# Minibinder variants against a Coriobacteriia thioesterase domain-containing protein

The target was a thioesterase domain-containing protein from Coriobacteriia.

Target sequence: MPVERGKILMLFEDALGIRKVAVSRDRVELEMDIVPTLFQPHGFLHGGATLSLLETAASIGADERADFTREMSFGTRADIRHRKPGKHGVLHGVAEFLDEEEYAPGARRQTWRVTACDDAGDVVSEGTFQTKIVTIEYFERKNHSGRDGR

Starting binder sequence: GGDEFDTEEEAADKAFDIIAAKLSKLPRPYVLFPAGSAVFNTDTNAWTFTFIGFPDDPDNPDDLDDANGLVHRIRMPKRPAQ

Predicted starting complex, target first:
Amino acid sequence: MPVERGKILMLFEDALGIRKVAVSRDRVELEMDIVPTLFQPHGFLHGGATLSLLETAASIGADERADFTREMSFGTRADIRHRKPGKHGVLHGVAEFLDEEEYAPGARRQTWRVTACDDAGDVVSEGTFQTKIVTIEYFERKNHSGRDGR
Amino acid sequence: GGDEFDTEEEAADKAFDIIAAKLSKLPRPYVLFPAGSAVFNTDTNAWTFTFIGFPDDPDNPDDLDDANGLVHRIRMPKRPAQ
């Protein structure tokens, strides 16, 4: 059967203007312009935009550690402290791999140090983010009971 | 190597062709959407491409969750600078 090619789908991170700077197994660097459309009502960068930048960085890092033929990745936990408001310029988000632990057969958890800095090099937000990588078999087993409830 | 690419666009076109070739052998029609921009990994010197596929079967619309028609990801190597 022929396979049609559709138009590119804009992801959540594209809508926020998140750009990829550098990606490796151990480190993901992203950036995002601090613009009025991302402001909270008092004229500072919305803390949720900062959290989205950091989650995206850790999620890309987890994706790059997954075997796509057999595994899926997800963000699971954020423990983030906002240190100062983002005001203008470019927000630089970094996820750095700390460790990985298998917590069940077919399921492993990654911990990432995440940091958002402004153009002056000041920390805007920082903390840890957790991701998981699971086999497709594990994912289907966990979600089978959930689908019955719909 | 013979399976390395000079540009993201060239690599993306090949990535689509590889996934589409696999899906074309199935008895169901599919539409593949590129999902976002590629991720370039400096350690592997390769792009990761993501496509989201939907089965185009009007008689069985509930089959959107089948493993062959959802998310497809592939890594395509970039030609080394030297």

All structures and binding outcomes described here were computed by a predictive model rather than measured.

## Mutant 1

The binder received arginine in place of Asp13 and lysine in place of Arg75, and computed binding went down sharply. Asp13 had formed a salt bridge with target Arg5, and Arg75 with target Glu64. No reliable complex emerged, though arginine at 13 could have repelled Arg5. The starting design was kept.

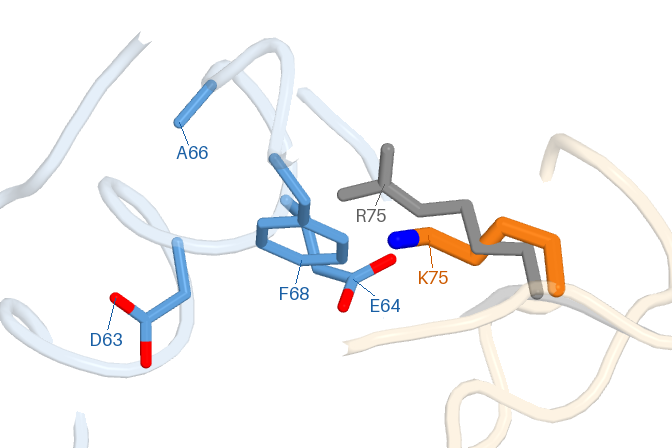
Lysine (orange) in place of Arg75 (gray), overlaid on the earlier pose beside target Asp63, Glu64, Ala66 and Phe68 (blue). The close-ups each come from a single predicted structure, whose polar contacts are dashed; some don't hold up in repeat predictions, and the text doesn't count them.

## Mutant 2

Leucine in place of Ala12 and tyrosine in place of Arg73 made a far poorer predicted binder. Ala12 had only grazed target Arg5, whereas Arg73 had paired with target Asp63. The mutant's placement was uncertain, but neutral tyrosine could not have kept that salt bridge.

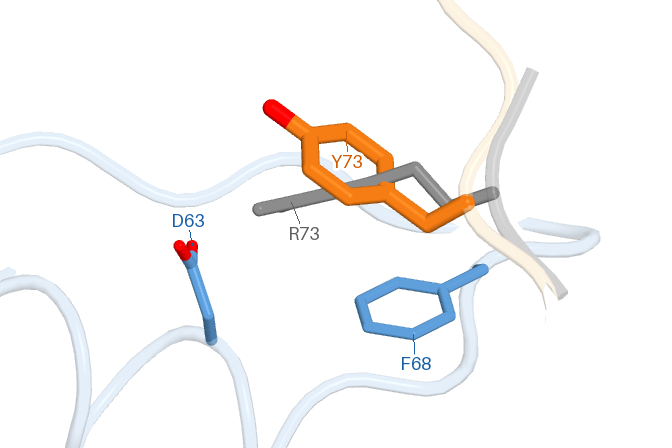
Tyrosine in place of Arg73, overlaid near target Asp63 and Phe68.

## Mutant 3

With histidine in place of Leu32 and arginine in place of Thr48, the design greatly underperformed in silico. Leu32 had rested against target Val3, and Thr48 had hydrogen-bonded to target Glu64. Lost hydrophobic packing or crowding may explain why no dependable pose appeared.

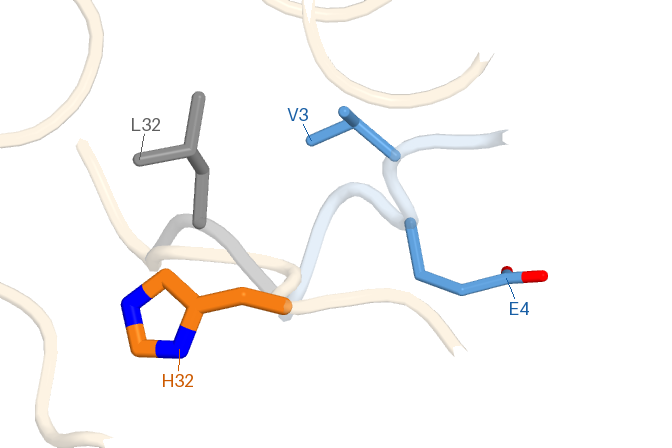
Histidine in place of Leu32, overlaid near target Val3 and Glu4.

## Mutant 4

Leucine in place of Ser24, glutamine in place of Tyr30 and phenylalanine in place of Thr42 had a strongly negative predicted effect. The original residues had made backbone hydrogen bonds to target Met1, Glu4 and Val23, respectively. The new contacts were unresolved, although phenylalanine lacks the hydroxyl through which Thr42 had also bonded to Val23.

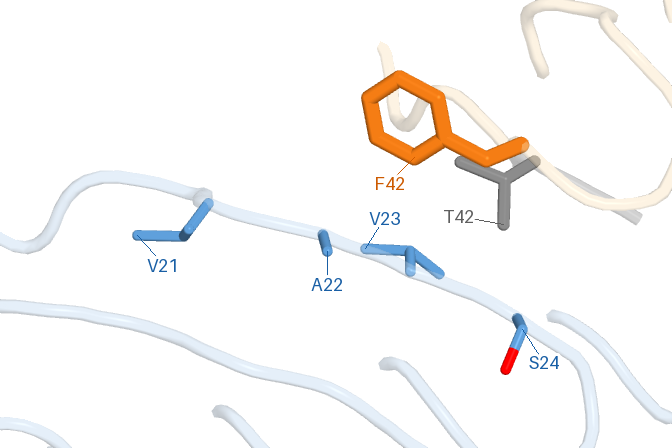
Phenylalanine in place of Thr42, overlaid near target Val21 through Ser24.

## Mutant 5

Glutamine in place of Ala12, tyrosine in place of Asn41 and valine in place of Arg75 sent computed binding far down. Asn41 and Arg75 had both engaged target Glu64. The complex could not be modelled reliably, perhaps because tyrosine was too bulky and valine offered the acid no partner.

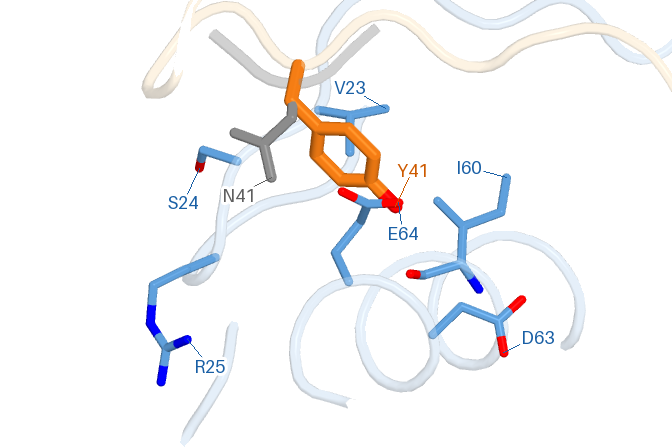
Tyrosine in place of Asn41, overlaid near target Ser24 and Glu64.

## Mutant 6

This mutant carried histidine in place of Leu32, methionine in place of Val39 and leucine in place of Arg73, and was a much poorer predicted binder. Leu32 had contacted target Val3, Val39 target Val23, and Arg73 target Asp63. Without a trustworthy structure, lost packing at 32 and lost charge at 73 remained only possible causes.

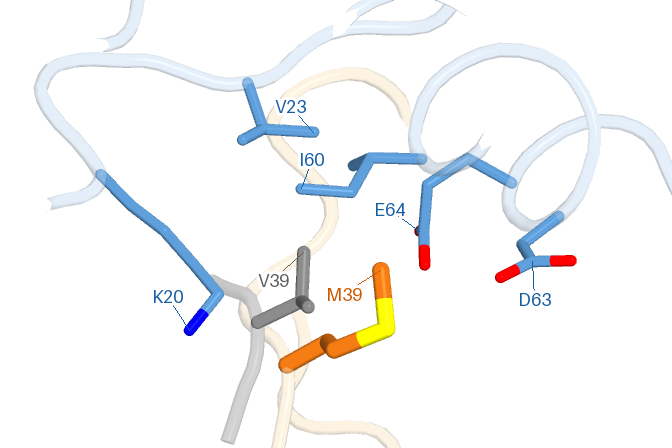
Methionine in place of Val39, overlaid near target Lys20, Val23 and Glu64.

## Mutant 7

For aspartate in place of Pro29 and isoleucine in place of Val31, the predicted effect was strongly negative. Pro29 had lain against target Met1, and Val31 against target Glu4. No clear binding mode was found; a carboxylate may have suited the nonpolar methionine poorly.

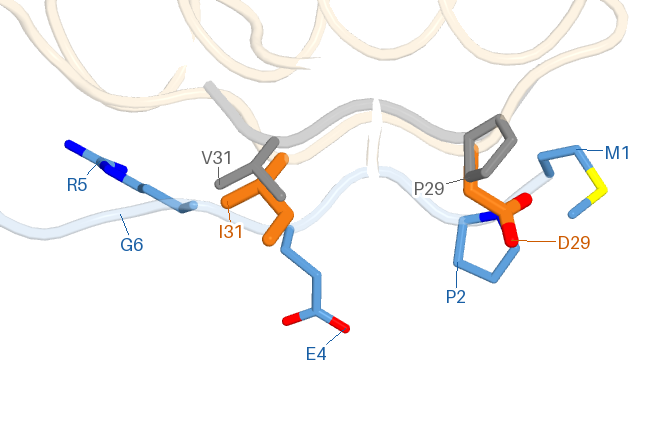
Aspartate in place of Pro29 and isoleucine in place of Val31, overlaid near target Met1 and Glu4.

## Mutant 8

Given threonine in place of Ala38 and tyrosine in place of Arg73, the binder underperformed badly in silico. Ala38 had scarcely reached target Lys20. As in mutant 2, the pose was doubtful, which suggested that Arg73's salt bridge to target Asp63 mattered, though neither mutant isolated it.

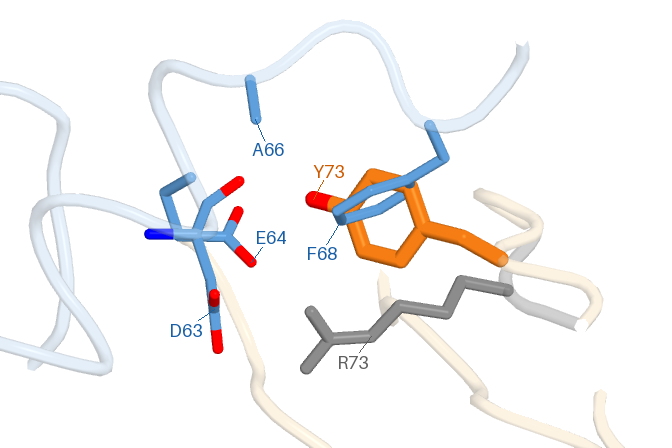
Tyrosine in place of Arg73, overlaid near target Asp63, Glu64 and Phe68.

## Mutant 9

With proline in place of Leu32, aspartate in place of Asn41 and proline in place of Arg75, computed binding went down steeply. Leu32's backbone had paired with target Glu4 and Gly6, while Asn41 and Arg75 had met target Glu64. The model settled on no convincing arrangement. Proline, lacking an amide hydrogen, could have disrupted both binder strands, and aspartate could have repelled Glu64.

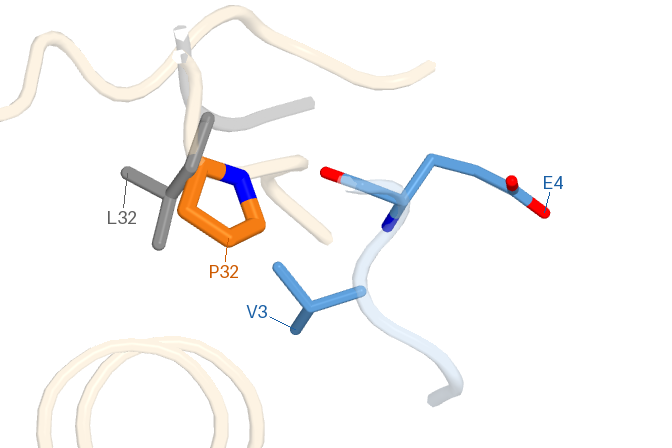
Proline in place of Leu32, overlaid near target Val3 and Glu4.

## Mutant 10

Alanine in place of Phe16, tryptophan in place of Val39 and phenylalanine in place of Arg73 gave a far poorer predicted binder. Phe16 had covered target Glu4 and Arg5, Val39 had nestled against target Val23, and Arg73 had paired with target Asp63. Lost surface, crowding and lost charge were all plausible, but the new geometry was unreliable. The start remained the best design so far.

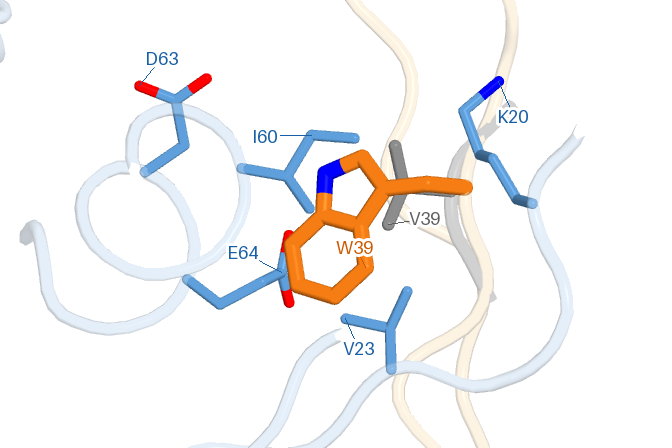
Tryptophan in place of Val39, overlaid near target Lys20, Val23 and Ile60.

## Mutant 11

Phenylalanine in place of Arg28 and glutamine in place of Pro34 had a positive predicted effect. Loop position 28 only brushed target Met1 before and after. In the first strand, Gln34 kept proline's packing against target Ile8 and backbone bonding with target Leu9, while binder Ile52 lost contact with Leu9. These contacts did not explain the gain, although glutamine generally suits a strand better than proline. Both changes were carried forward.

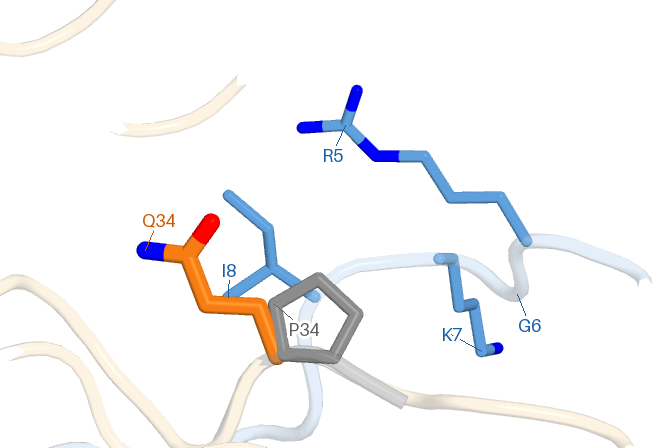
Glutamine in place of Pro34, beside target Arg5 through Ile8.

## Mutant 12

With glutamate in place of Tyr30, leucine in place of Ala35 and tyrosine in place of Ser37, this mutant greatly underperformed mutant 11 in silico. Tyr30 had leaned on target Val3, Ala35 had skimmed target Leu9 and Leu11, and Ser37 had hydrogen-bonded to target Lys20. The pose became uncertain, possibly through lost aromatic packing or a crowded loop. The changes were dropped.

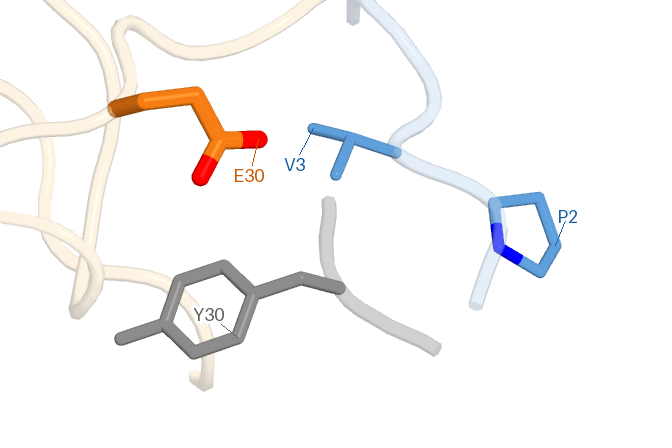
Glutamate in place of Tyr30, overlaid near target Pro2 and Val3.

## Mutant 13

The binder received asparagine in place of Asp13, arginine back in place of Phe28 and lysine in place of Asp56, and computed binding went up. Position 13 traded its salt bridge with target Arg5 for a hydrogen bond, and position 28 stayed peripheral. Loop residue Asp56 had lacked a steady partner, but Lys56 formed a salt bridge with target Glu4, a plausible though unisolated source of the gain. Elsewhere, binder Arg73 and Arg75 added contacts with target Asp63 and Ala66, while binder Phe16 and Tyr30 lost theirs with target Val3. This became the best design so far.

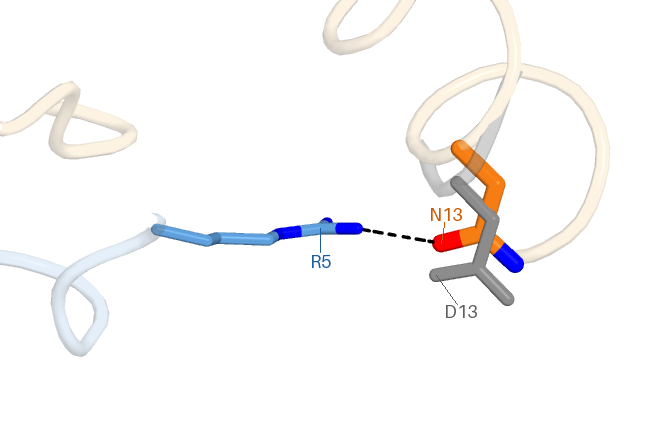
Asparagine in place of Asp13, beside target Arg5.

## Mutant 14

Aspartate in place of Phe16, methionine in place of Val39 and serine in place of Asn41 made a much poorer predicted binder. In the first helix, Asp16 gained a salt bridge to target Arg5 but lost phenylalanine's contact with target Glu4. Met39 kept valine's partners, and Ser41 still bonded to target Glu64 but no longer reached target Ser24. Hydrogen bonds from binder Asn13 and Thr48 also disappeared, so the losses apparently outweighed the new charge pair.

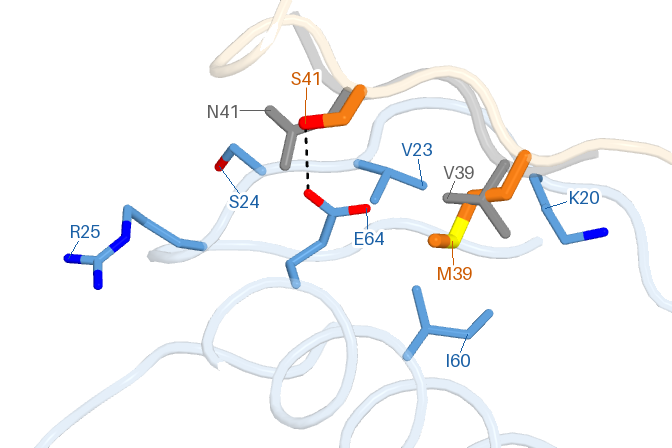
Methionine in place of Val39 and serine in place of Asn41, beside target Val23, Ser24 and Glu64.

## Mutant 15

For glutamine in place of both Phe16 and Asn41, the predicted effect was strongly negative. Gln16 hydrogen-bonded to target Arg5 but left target Glu4 uncovered. Gln41 touched target Glu64 without asparagine's hydrogen bond, and binder Thr48 lost its bond there too. A salt bridge from binder Arg75 to Glu64 seemingly did not compensate.

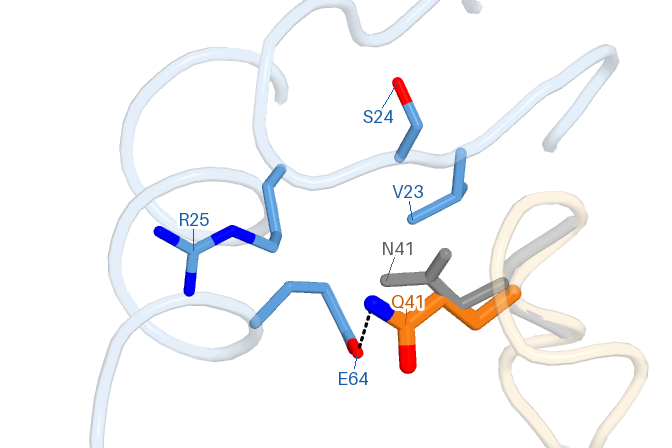
Glutamine in place of Asn41, beside target Ser24 and Glu64.

## Mutant 16

Glutamate in place of Phe16, valine in place of Arg28 and valine in place of Phe40 drove computed binding far down. Positions 28 and 40 remained marginal to the interface. Glu16 and binder Asp17 formed salt bridges with target Arg5, while binder Asn13 lost its hydrogen bond there. Position 16 again lost contact with target Glu4, suggesting that polar bonding could not replace the ring's packing. The changes were not kept.

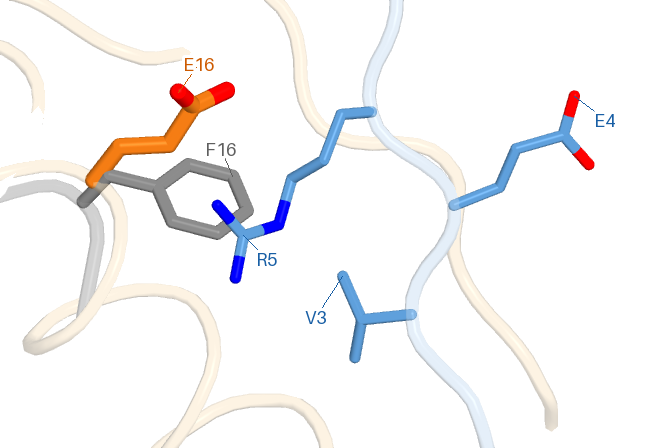
Glutamate in place of Phe16, beside target Val3, Glu4 and Arg5.

## The best design and what the predictions favor

Mutant 13 was best overall and far outperformed the start in silico. It carried asparagine in place of Asp13, glutamine in place of Pro34 and lysine in place of Asp56.

Final binder sequence: GGDEFDTEEEAANKAFDIIAAKLSKLPRPYVLFQAGSAVFNTDTNAWTFTFIGFPKDPDNPDDLDDANGLVHRIRMPKRPAQ

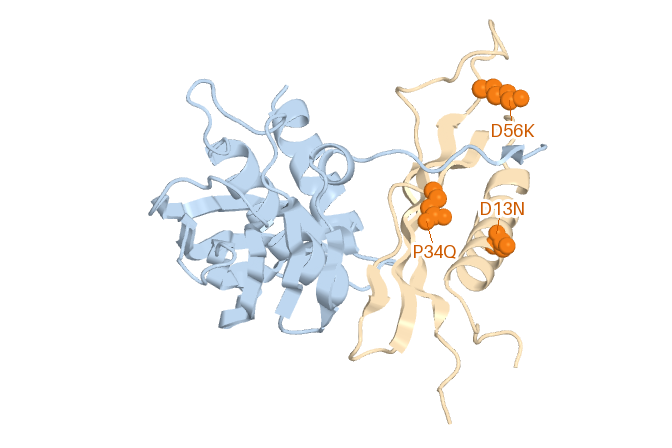
The final complex, with the target pale blue, the binder pale orange and side chains differing from the start as orange spheres.

The predictions favor a binder whose residues 30 to 36 pair backbone to backbone with the target between Pro2 and Leu9, with hydrophobic side chains at 31 to 33 and glutamine at 34. Around that strand, they favor aromatic Phe16 across target Glu4 and Arg5, a hydrogen-bond partner for Arg5 at 13, and a positive charge at 56 facing Glu4.

On the neighbouring patch, the favored binder has compact Val39 against target Val23 and Ile60, Thr42 bonding to the Val23 backbone, and short polar Asn41 and Thr48 bonding to target Glu64. Its Arg73 pairs with target Asp63, its Arg75 reaches the backbone of target Asp63 and Ala66, and both rest on target Phe68.

The predictions disfavor small or polar residues at binder position 16, histidine or proline at 32, larger residues at 39, uncharged residues at 73, and replacement of Asn41 or Arg75. Because every mutant combined changes, each of these preferences remains an inference.